# Substitutions at the interface of a DNA glycosylase minibinder

The target is DNA-3-methyladenine glycosylase II from Rhodobacterales: MEILTIGSMEDIKTAVRLLNVPEFSKIFLLCGPIPLRREPPGFATLFKVVIGQQVSVASAAAIWSRLEDAGLSRQSQVARASIEELAVIGLSRPKIRYAHALSQNLIDYDSLTILPDVEVLDILTQITGIGRWTAQVYALTALGRTDVFPYGDLALQEATRLAFNLPTRPDAKKMSNLAQEWAPWRAVAARLLWAYYKHLKLQKEKI

The starting binder has 81 residues: MDFTEEEIEEMANSEEFFLRLFDVNESGSYDILEDPDLTEEERFEESFEELFDAYYYDLKQSEEEAKLLAYAFIYLYYKNQ

Computed backbone of the complex, before any changes:
Amino acid sequence: MEILTIGSMEDIKTAVRLLNVPEFSKIFLLCGPIPLRREPPGFATLFKVVIGQQVSVASAAAIWSRLEDAGLSRQSQVARASIEELAVIGLSRPKIRYAHALSQNLIDYDSLTILPDVEVLDILTQITGIGRWTAQVYALTALGRTDVFPYGDLALQEATRLAFNLPTRPDAKKMSNLAQEWAPWRAVAARLLWAYYKHLKLQKEKI
Amino acid sequence: MDFTEEEIEEMANSEEFFLRLFDVNESGSYDILEDPDLTEEERFEESFEELFDAYYYDLKQSEEEAKLLAYAFIYLYYKNQ
Repeated sequence: MEILTIGSMEDIKTAVRLLNVPEFSKIFLLCGPIPLRREPPGFATLFKVVIGQQVSVASAAAIWSRLEDAGLSRQSQVARASIEELAVIGLSRPKIRYAHALSQNLIDYDSLTILPDVEVLDILTQITGIGRWTAQVYALTALGRTDVFPYGDLALQEATRLAFNLPTRPDAKKMSNLAQEWAPWRAVAARLLWAYYKHLKLQKEKI
Repeated sequence: MDFTEEEIEEMANSEEFFLRLFDVNESGSYDILEDPDLTEEERFEESFEELFDAYYYDLKQSEEEAKLLAYAFIYLYYKNQ
């Protein structure tokens, strides 16, 4: 059986079975429904990921809501927005620069949906403010790619240490090497590890 | 900065840091720290400001705790180089 993208909970369930990694099977059972994490392809989703760099989910959601209320979630409006308008919304100086760079870039979002992962990541990371993490998160969420893995993500690194009882937290290079064993379902592995991290935090707070 | 490297390292390896990192979930990005259009000082300053704001305003940490958590996040980036 082959899954072309992750589009449903059944795709996650199938990938967990095919991965056949005991730790992931345990996480799947322990954490209940694994979040699908799908978003529509396009400028808005990519801009959301940029907004989410280094801030809390709550902060990113509040900023996004203010952008939507101001009509600044659309590419043409962001391209014309002043620095002051974006600053009032709550964007930091680098994110204002990233917003303008992204909005002025002629990305063919439809072509990204059919391009290989390597080409998608290469195209996106050429844009000011879009590094490896942002490109990988977009591919995982907007494009549903099965095998993209944000190996620089701190939460994934810590969740991996905990799930596999590693003596030290793997760095980005070690994560990339470990994740090779999870191909071609590395994006499902990421979903599982994020869910595990959340589960452990919630258990600590209940106690 | 009023923290020693040892204090920052201790926070970065603590359970408390990683519990708070969950509250910044999916924001474990180092993209600002890797921005080629910024100087090293700008990368640090802009990343620190974003992280501090997240810890202080969103997660309601004290000013000193928010600073220490932001330093710990950035410390892990440089350790992972």

The binder's helix 2 lies against target Y197, K198, K201 and K204. The long loop after it runs past target Q53, Q54 and G131 to T134. Helix 3 meets target Q54, V55, S59, S92 and K95, while helix 4 rests on target L154.

Every structure and every verdict on binding here is a prediction from a modeled interface, not a measurement. Each mutant is made from and compared with the working design, the best binder so far.

## 1. E26→R/L51→N

Judged against the starting design, this mutant's predicted hold on the target is neither firmer nor looser. In the loop, E26 forms a salt bridge with target R37, whereas R26 lies against target W133. On helix 3, N51 replaces packing against target Q54 with a hydrogen bond to it. The trades may cancel, and neither substitution is kept.

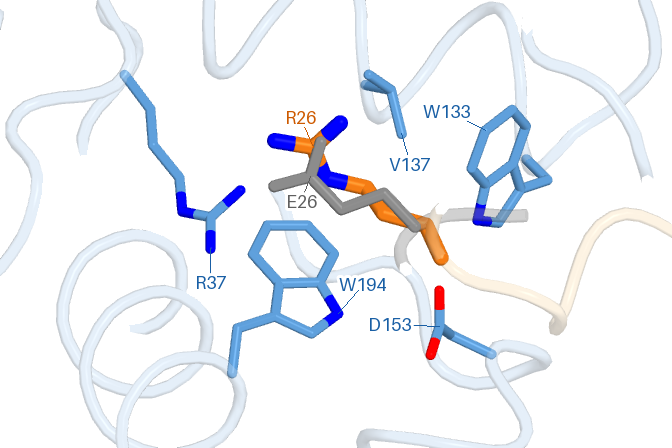
E26→R, with the old side chain gray, the new one orange, and target residues including R37, W133 and D153 blue. Only one of the repeated predictions is pictured each time, with dashes for its possible hydrogen bonds; only those that persist from model to model count as bonds in the text.

## 2. S27→E/D58→Q

With S27→E/D58→Q, the binder is predicted to rank below the working design, so the pair is dropped. Loop residue 27 goes from grazing target W133 to forming a salt bridge with target R37 and touching W194. On helix 3, Q58 still touches target S59 but lacks aspartate's hydrogen bond, and binder L19 leaves target K201. These losses may outweigh the new bridge.

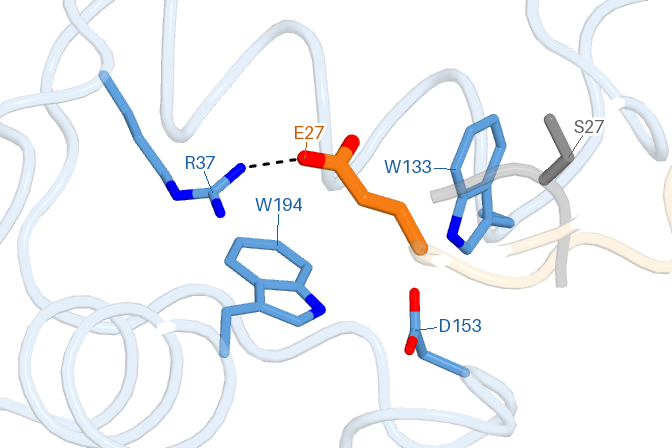
S27→E near target R37, W133 and W194, with the old binder laid onto the new pose.

## 3. E26→I/L51→I

In the model, E26→I/L51→I probably leaves the binder holding on about as tightly. I26 gives up the salt bridge to target R37 for nonpolar contact with target V57, which may compensate. I51, an isomer of the leucine it replaces, still rests against target Q54. The working design stays as it is.

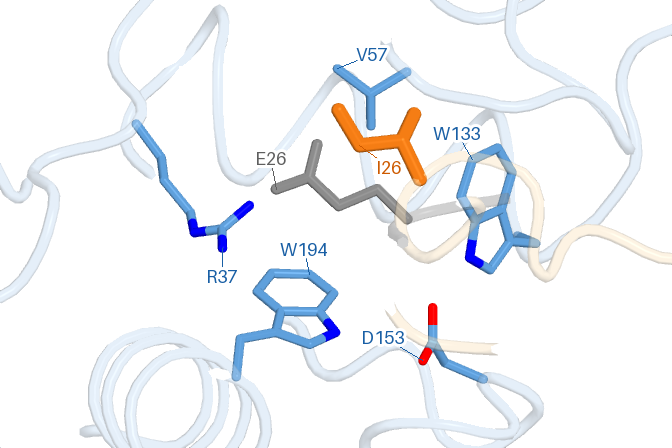
E26→I among target R37, V57 and W133.

## 4. L19→T/E26→L

In predicted binding, the L19→T/E26→L mutant is improved, and it becomes the working design. On helix 2, the smaller T19 keeps contact with target K201 but loses K204. L26 exchanges the bridge to target R37 for packing against Q54. Binder F17 and F18 now reach target L154, and binder N25 hydrogen-bonds to the backbone of target G52. This suggests a wider resettling, for which neither substitution can take sole credit.

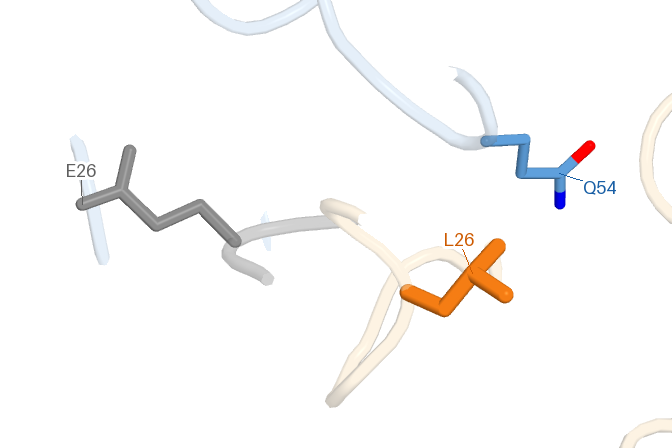
E26→L beside target Q54, with the old binder laid onto the new pose.

## 5. N25→Y/F73→M

The model suggests that N25→Y/F73→M leaves affinity lower than before, and both are discarded. Loop residue N25 hydrogen-bonds to the backbone of target G52, Q54 and V55; Y25 loses those bonds and leans on target Y197. On helix 4, M73 retains contact with target L154. The bulky tyrosine may pull the loop away from its backbone partners.

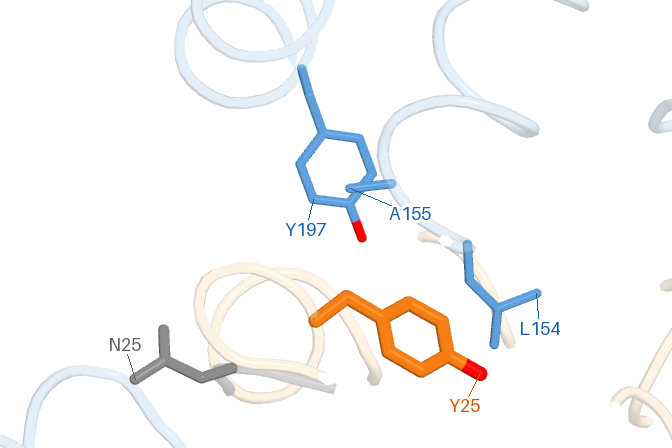
N25→Y near target L154, A155 and Y197, with the old binder laid onto the new pose.

## 6. D23→E/L51→K

Against the working design, this mutant's computed grip is essentially the same. On helix 2, E23 loses aspartate's salt bridge to target K201 and stays near the like charge of target E205. K51 only brushes target Q54, where leucine packs. A new backbone hydrogen bond between binder V24 and target V57 may help offset this. Neither substitution is kept.

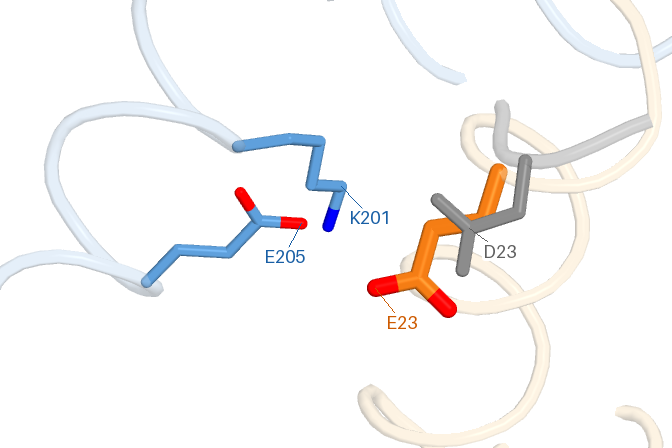
D23→E beside target K201 and E205.

## 7. V24→H/L76→F

With V24→H/L76→F, the binder is expected to rank below the working design, which is retained. Loop residue V24 sits against target V55 and S56, but the larger, more polar histidine hardly reaches S56. On helix 4, F76 keeps leucine's contact with target L154, while binder F17 and F18 lose theirs. Poorer loop packing or crowding by the new ring could be responsible.

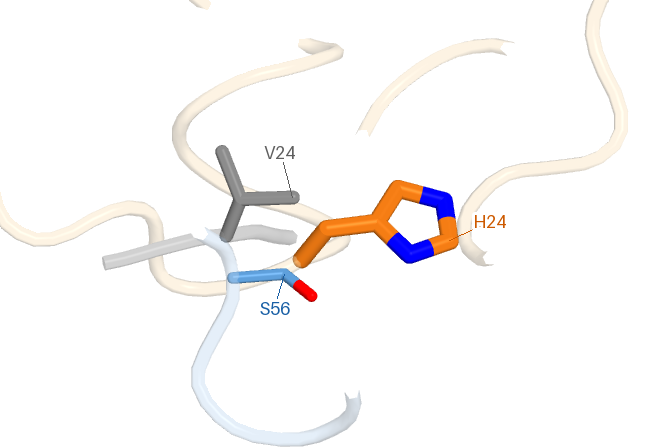
V24→H beside target S56, with the old binder laid onto the new pose.

## 8. D23→P/D58→V

D23→P/D58→V is predicted to leave the binder attached far less tightly, and the pair is rejected. P23 touches target S56 but gives up the salt bridge to K201, and proline may also distort the end of helix 2. V58 touches target S59, but its hydrocarbon side chain cannot make aspartate's hydrogen bonds to that serine and the S56 backbone. Losing both polar attachments plausibly explains the large drop.

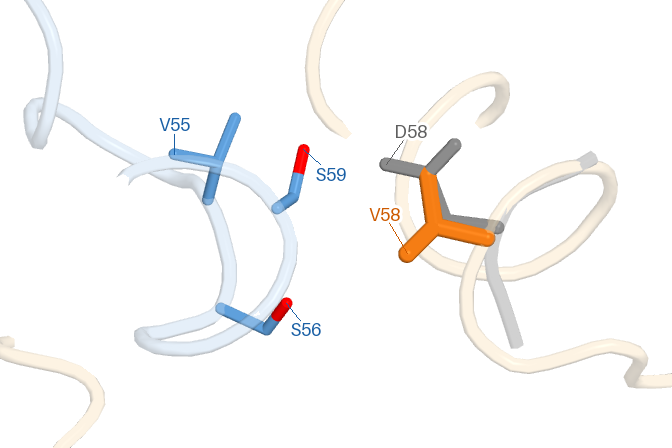
D58→V near target V55, S56 and S59.

## 9. G28→S/E50→D

As for modeled binding, the G28→S/E50→D mutant is impaired and is set aside. Loop residue G28 skims target W133 and D153, whereas serine finds no lasting partner. On helix 3, the shorter D50 preserves the hydrogen bond to target S92 and the bridge to K95, but loses packing against target Q54 and P94. Glutamate's reach, glycine's backbone freedom, or both may matter.

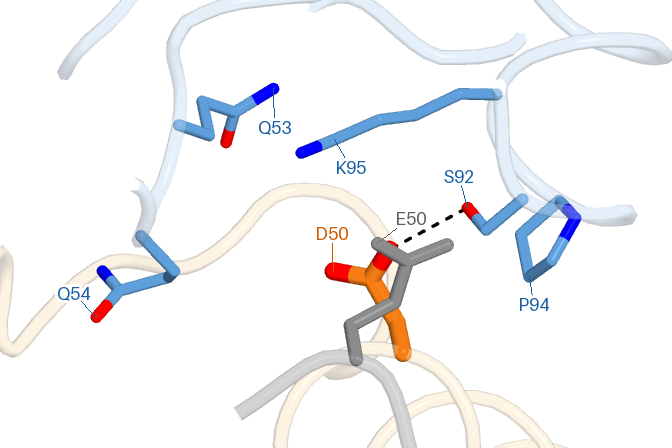
E50→D among target Q54, S92, P94 and K95.

## 10. A12→Q/F22→H

According to the model, A12→Q/F22→H lowers affinity, so neither is carried forward. On helix 1, Q12 loses alanine's faint contact with target R169. On helix 2, H22 lies against target Y197, K198 and K201, much like phenylalanine, so these contacts explain little. Polar histidine may suit that aromatic ring and the lysines' hydrocarbon stems less well. Binder S29 also loses contacts with target Q53 and Q54.

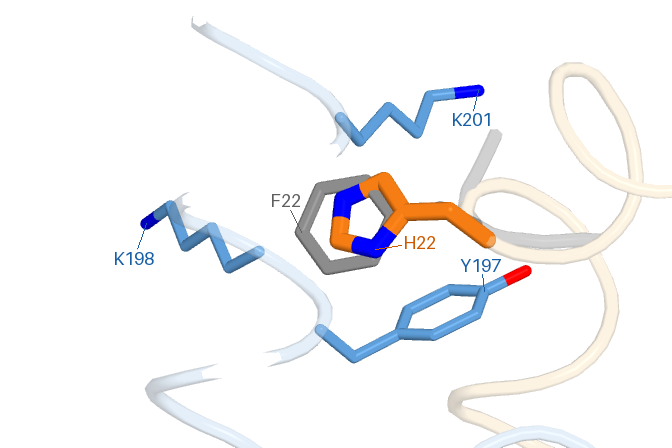
F22→H against target Y197, K198 and K201.

## 11. E34→M/D58→E

Compared with the working design, this mutant's predicted hold is no firmer and no looser. In the loop, M34 trades a hydrogen bond to the backbone of target R132 for packing against R132 and W133. The longer E58 keeps hydrogen bonds to target S56 and S59 and reaches V55. Losses elsewhere, including binder F18's contact with target L154, may balance the gains. The pair is not kept.

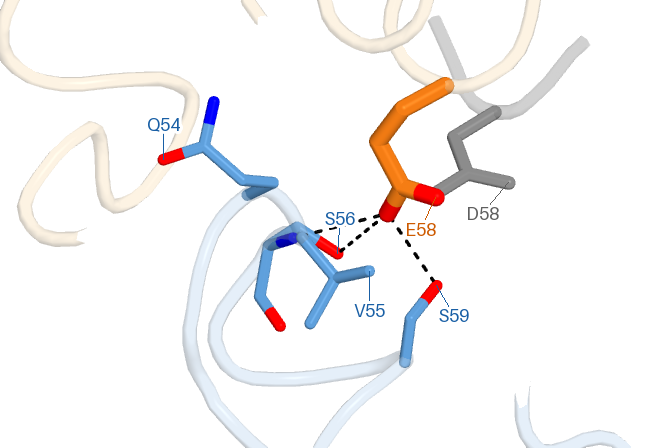
D58→E near target V55, S56 and S59.

## 12. D31→P/I32→W

With D31→P/I32→W in the loop, the binder's predicted rank falls below the working design, and both are dropped. D31 hydrogen-bonds to target Q53, T134 and the G131 backbone; proline merely rests against Q53. W32 keeps isoleucine's contact with target P94 and exchanges target Y98 for Q53, Q54 and K95. The broader packing apparently cannot replace aspartate's polar network.

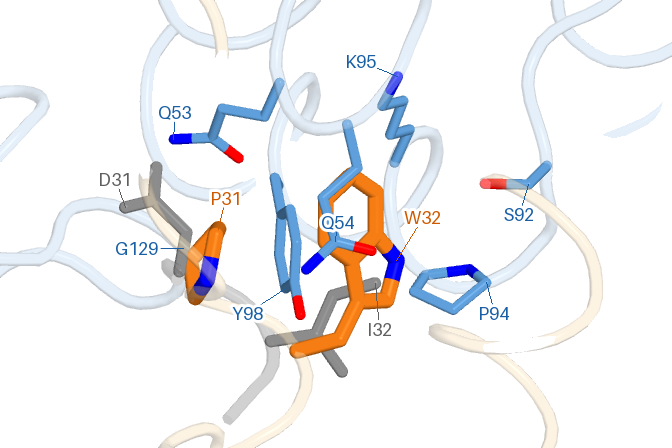
D31→P/I32→W among target Q53, Q54, P94, K95 and Y98.

## 13. Y30→F/D58→Q

The prediction is that Y30→F/D58→Q leaves the binder holding on more tightly, and both enter the working design. Without the hydroxyl, loop residue F30 loses a hydrogen bond to the backbone of target G152 and settles against target L154. Q58 hydrogen-bonds to target S56 and S59 while packing against both and V55.

D58→Q also appears in mutant 2, where it lacks these hydrogen bonds and predicted binding falls. The partner substitution and the background both differ, so glutamine's own contribution remains uncertain.

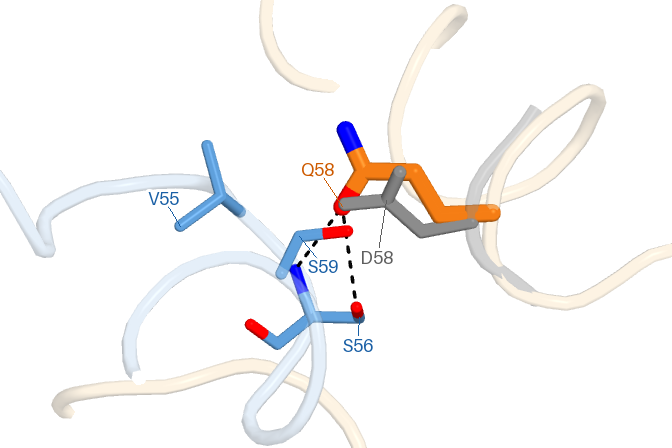
D58→Q beside target V55, S56 and S59.

## 14. F22→M/A54→L

In computed binding, the F22→M/A54→L mutant is improved and takes over as the working design. Flexible, nonpolar M22 keeps contact with target Y197 and K198 and adds K201. On helix 3, alanine reaches only target V55, whereas binder L54 spans target Q54, V55 and S56. Either substitution may fill space better. Histidine at 22 has the same partners in mutant 10, which hints that side-chain character matters as well as proximity.

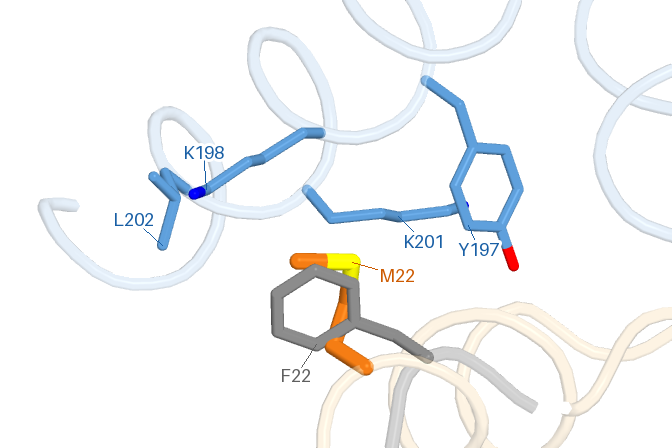
F22→M against target Y197, K198, K201 and L202.

## 15. F18→K/L26→N

The model puts affinity far lower after F18→K/L26→N, and the pair is discarded. On helix 2, F18 nestles against target E158, R169 and Y197. Lysine keeps the backbone hydrogen bond to Y197 but packs only against E158, and it brings positive charge near target R161. L26, by now seated against target V49, G52, Q53 and W133, gives way to an asparagine touching only W133. Both sites appear to prefer nonpolar side chains.

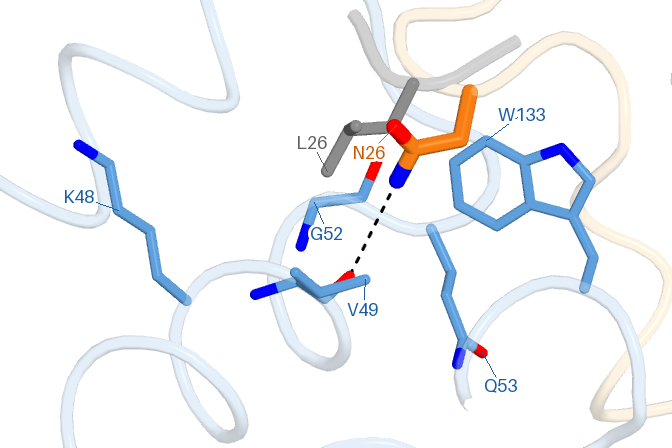
L26→N among target V49, G52, Q53 and W133.

## 16. L26→A/D37→W

Judged against the working design, this mutant's modeled hold is looser, so neither substitution is kept. A26 retains target Q53 and W133 but falls short of V49 and G52. Farther along the loop, binder W37 lies against target T128, which aspartate only grazes. Alanine is nonpolar too, so size may also count at 26, although the tryptophan could carry its own cost.

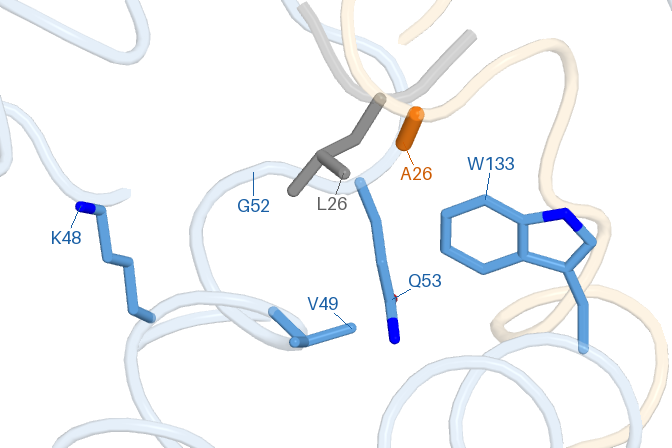
L26→A among target V49, G52, Q53 and W133.

## 17. D31→E/E34→D

With D31→E/E34→D, the binder is predicted to rank far below the working design, and both are rejected. E31 still hydrogen-bonds to target G131 and T134 but loses the bonds to target Q53 and the packing against G129 and I130. E34 touches target G131 and forms a salt bridge and a hydrogen bond with R132; the shorter D34 has no stable contact. Both loop charges are preserved, so side-chain length is the likely cause.

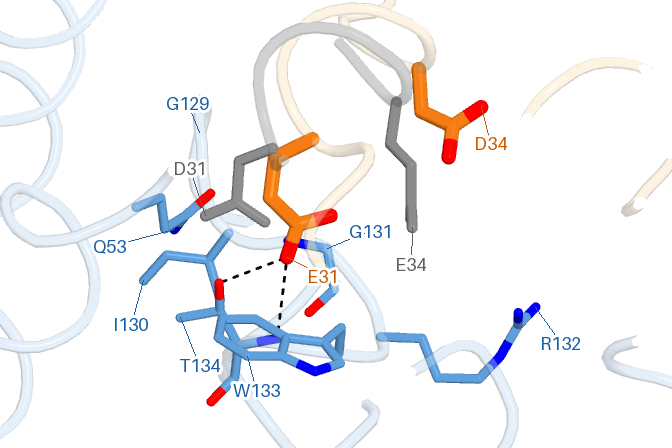
D31→E/E34→D beside target Q53 and G129 to T134.

## The final design

The best design is mutant 14, which carries L19→T/F22→M/E26→L/Y30→F/A54→L/D58→Q. It is predicted to bind far better than the start, and its interface is modeled with confidence.

Its sequence is: MDFTEEEIEEMANSEEFFTRLMDVNLSGSFDILEDPDLTEEERFEESFEELFDLYYYQLKQSEEEAKLLAYAFIYLYYKNQ

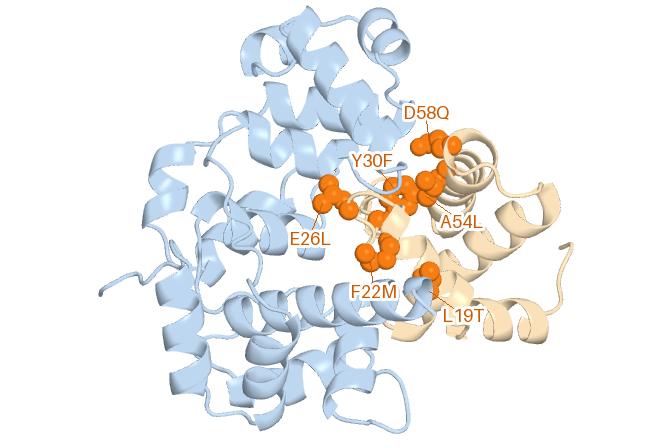
The final complex, with the target pale blue, the binder pale orange, and side chains that differ from the start as orange spheres.

## What this target wants from a binder

Because substitutions come in pairs, the preferences at single positions are inferences. In the binder's loop, the predictions favor N25 bonded to the backbone of target G52, Q54 and V55, with V24 and G28 nearby and phenylalanine accepted at 30. They favor leucine at 26, against target V49 and W133. They also favor acids of particular lengths: aspartate at 31 for target Q53, G131 and T134, and glutamate at 34 for target R132.

On the helices, the predictions favor nonpolar F18 and M22 around target Y197, E50 reaching target S92 and K95, and leucine at 54 over target V55. Position 58 suits a side chain that can hydrogen-bond to target S56 and S59, such as glutamine.

The predictions argue against polar replacements at binder positions 18, 22 and 26, shrinking L26, rings at 24 or 25, proline at 23 or 31, and valine at 58. Even an exchange between aspartate and glutamate calls for caution at 31, 34 and 50, where reach appears to matter alongside charge.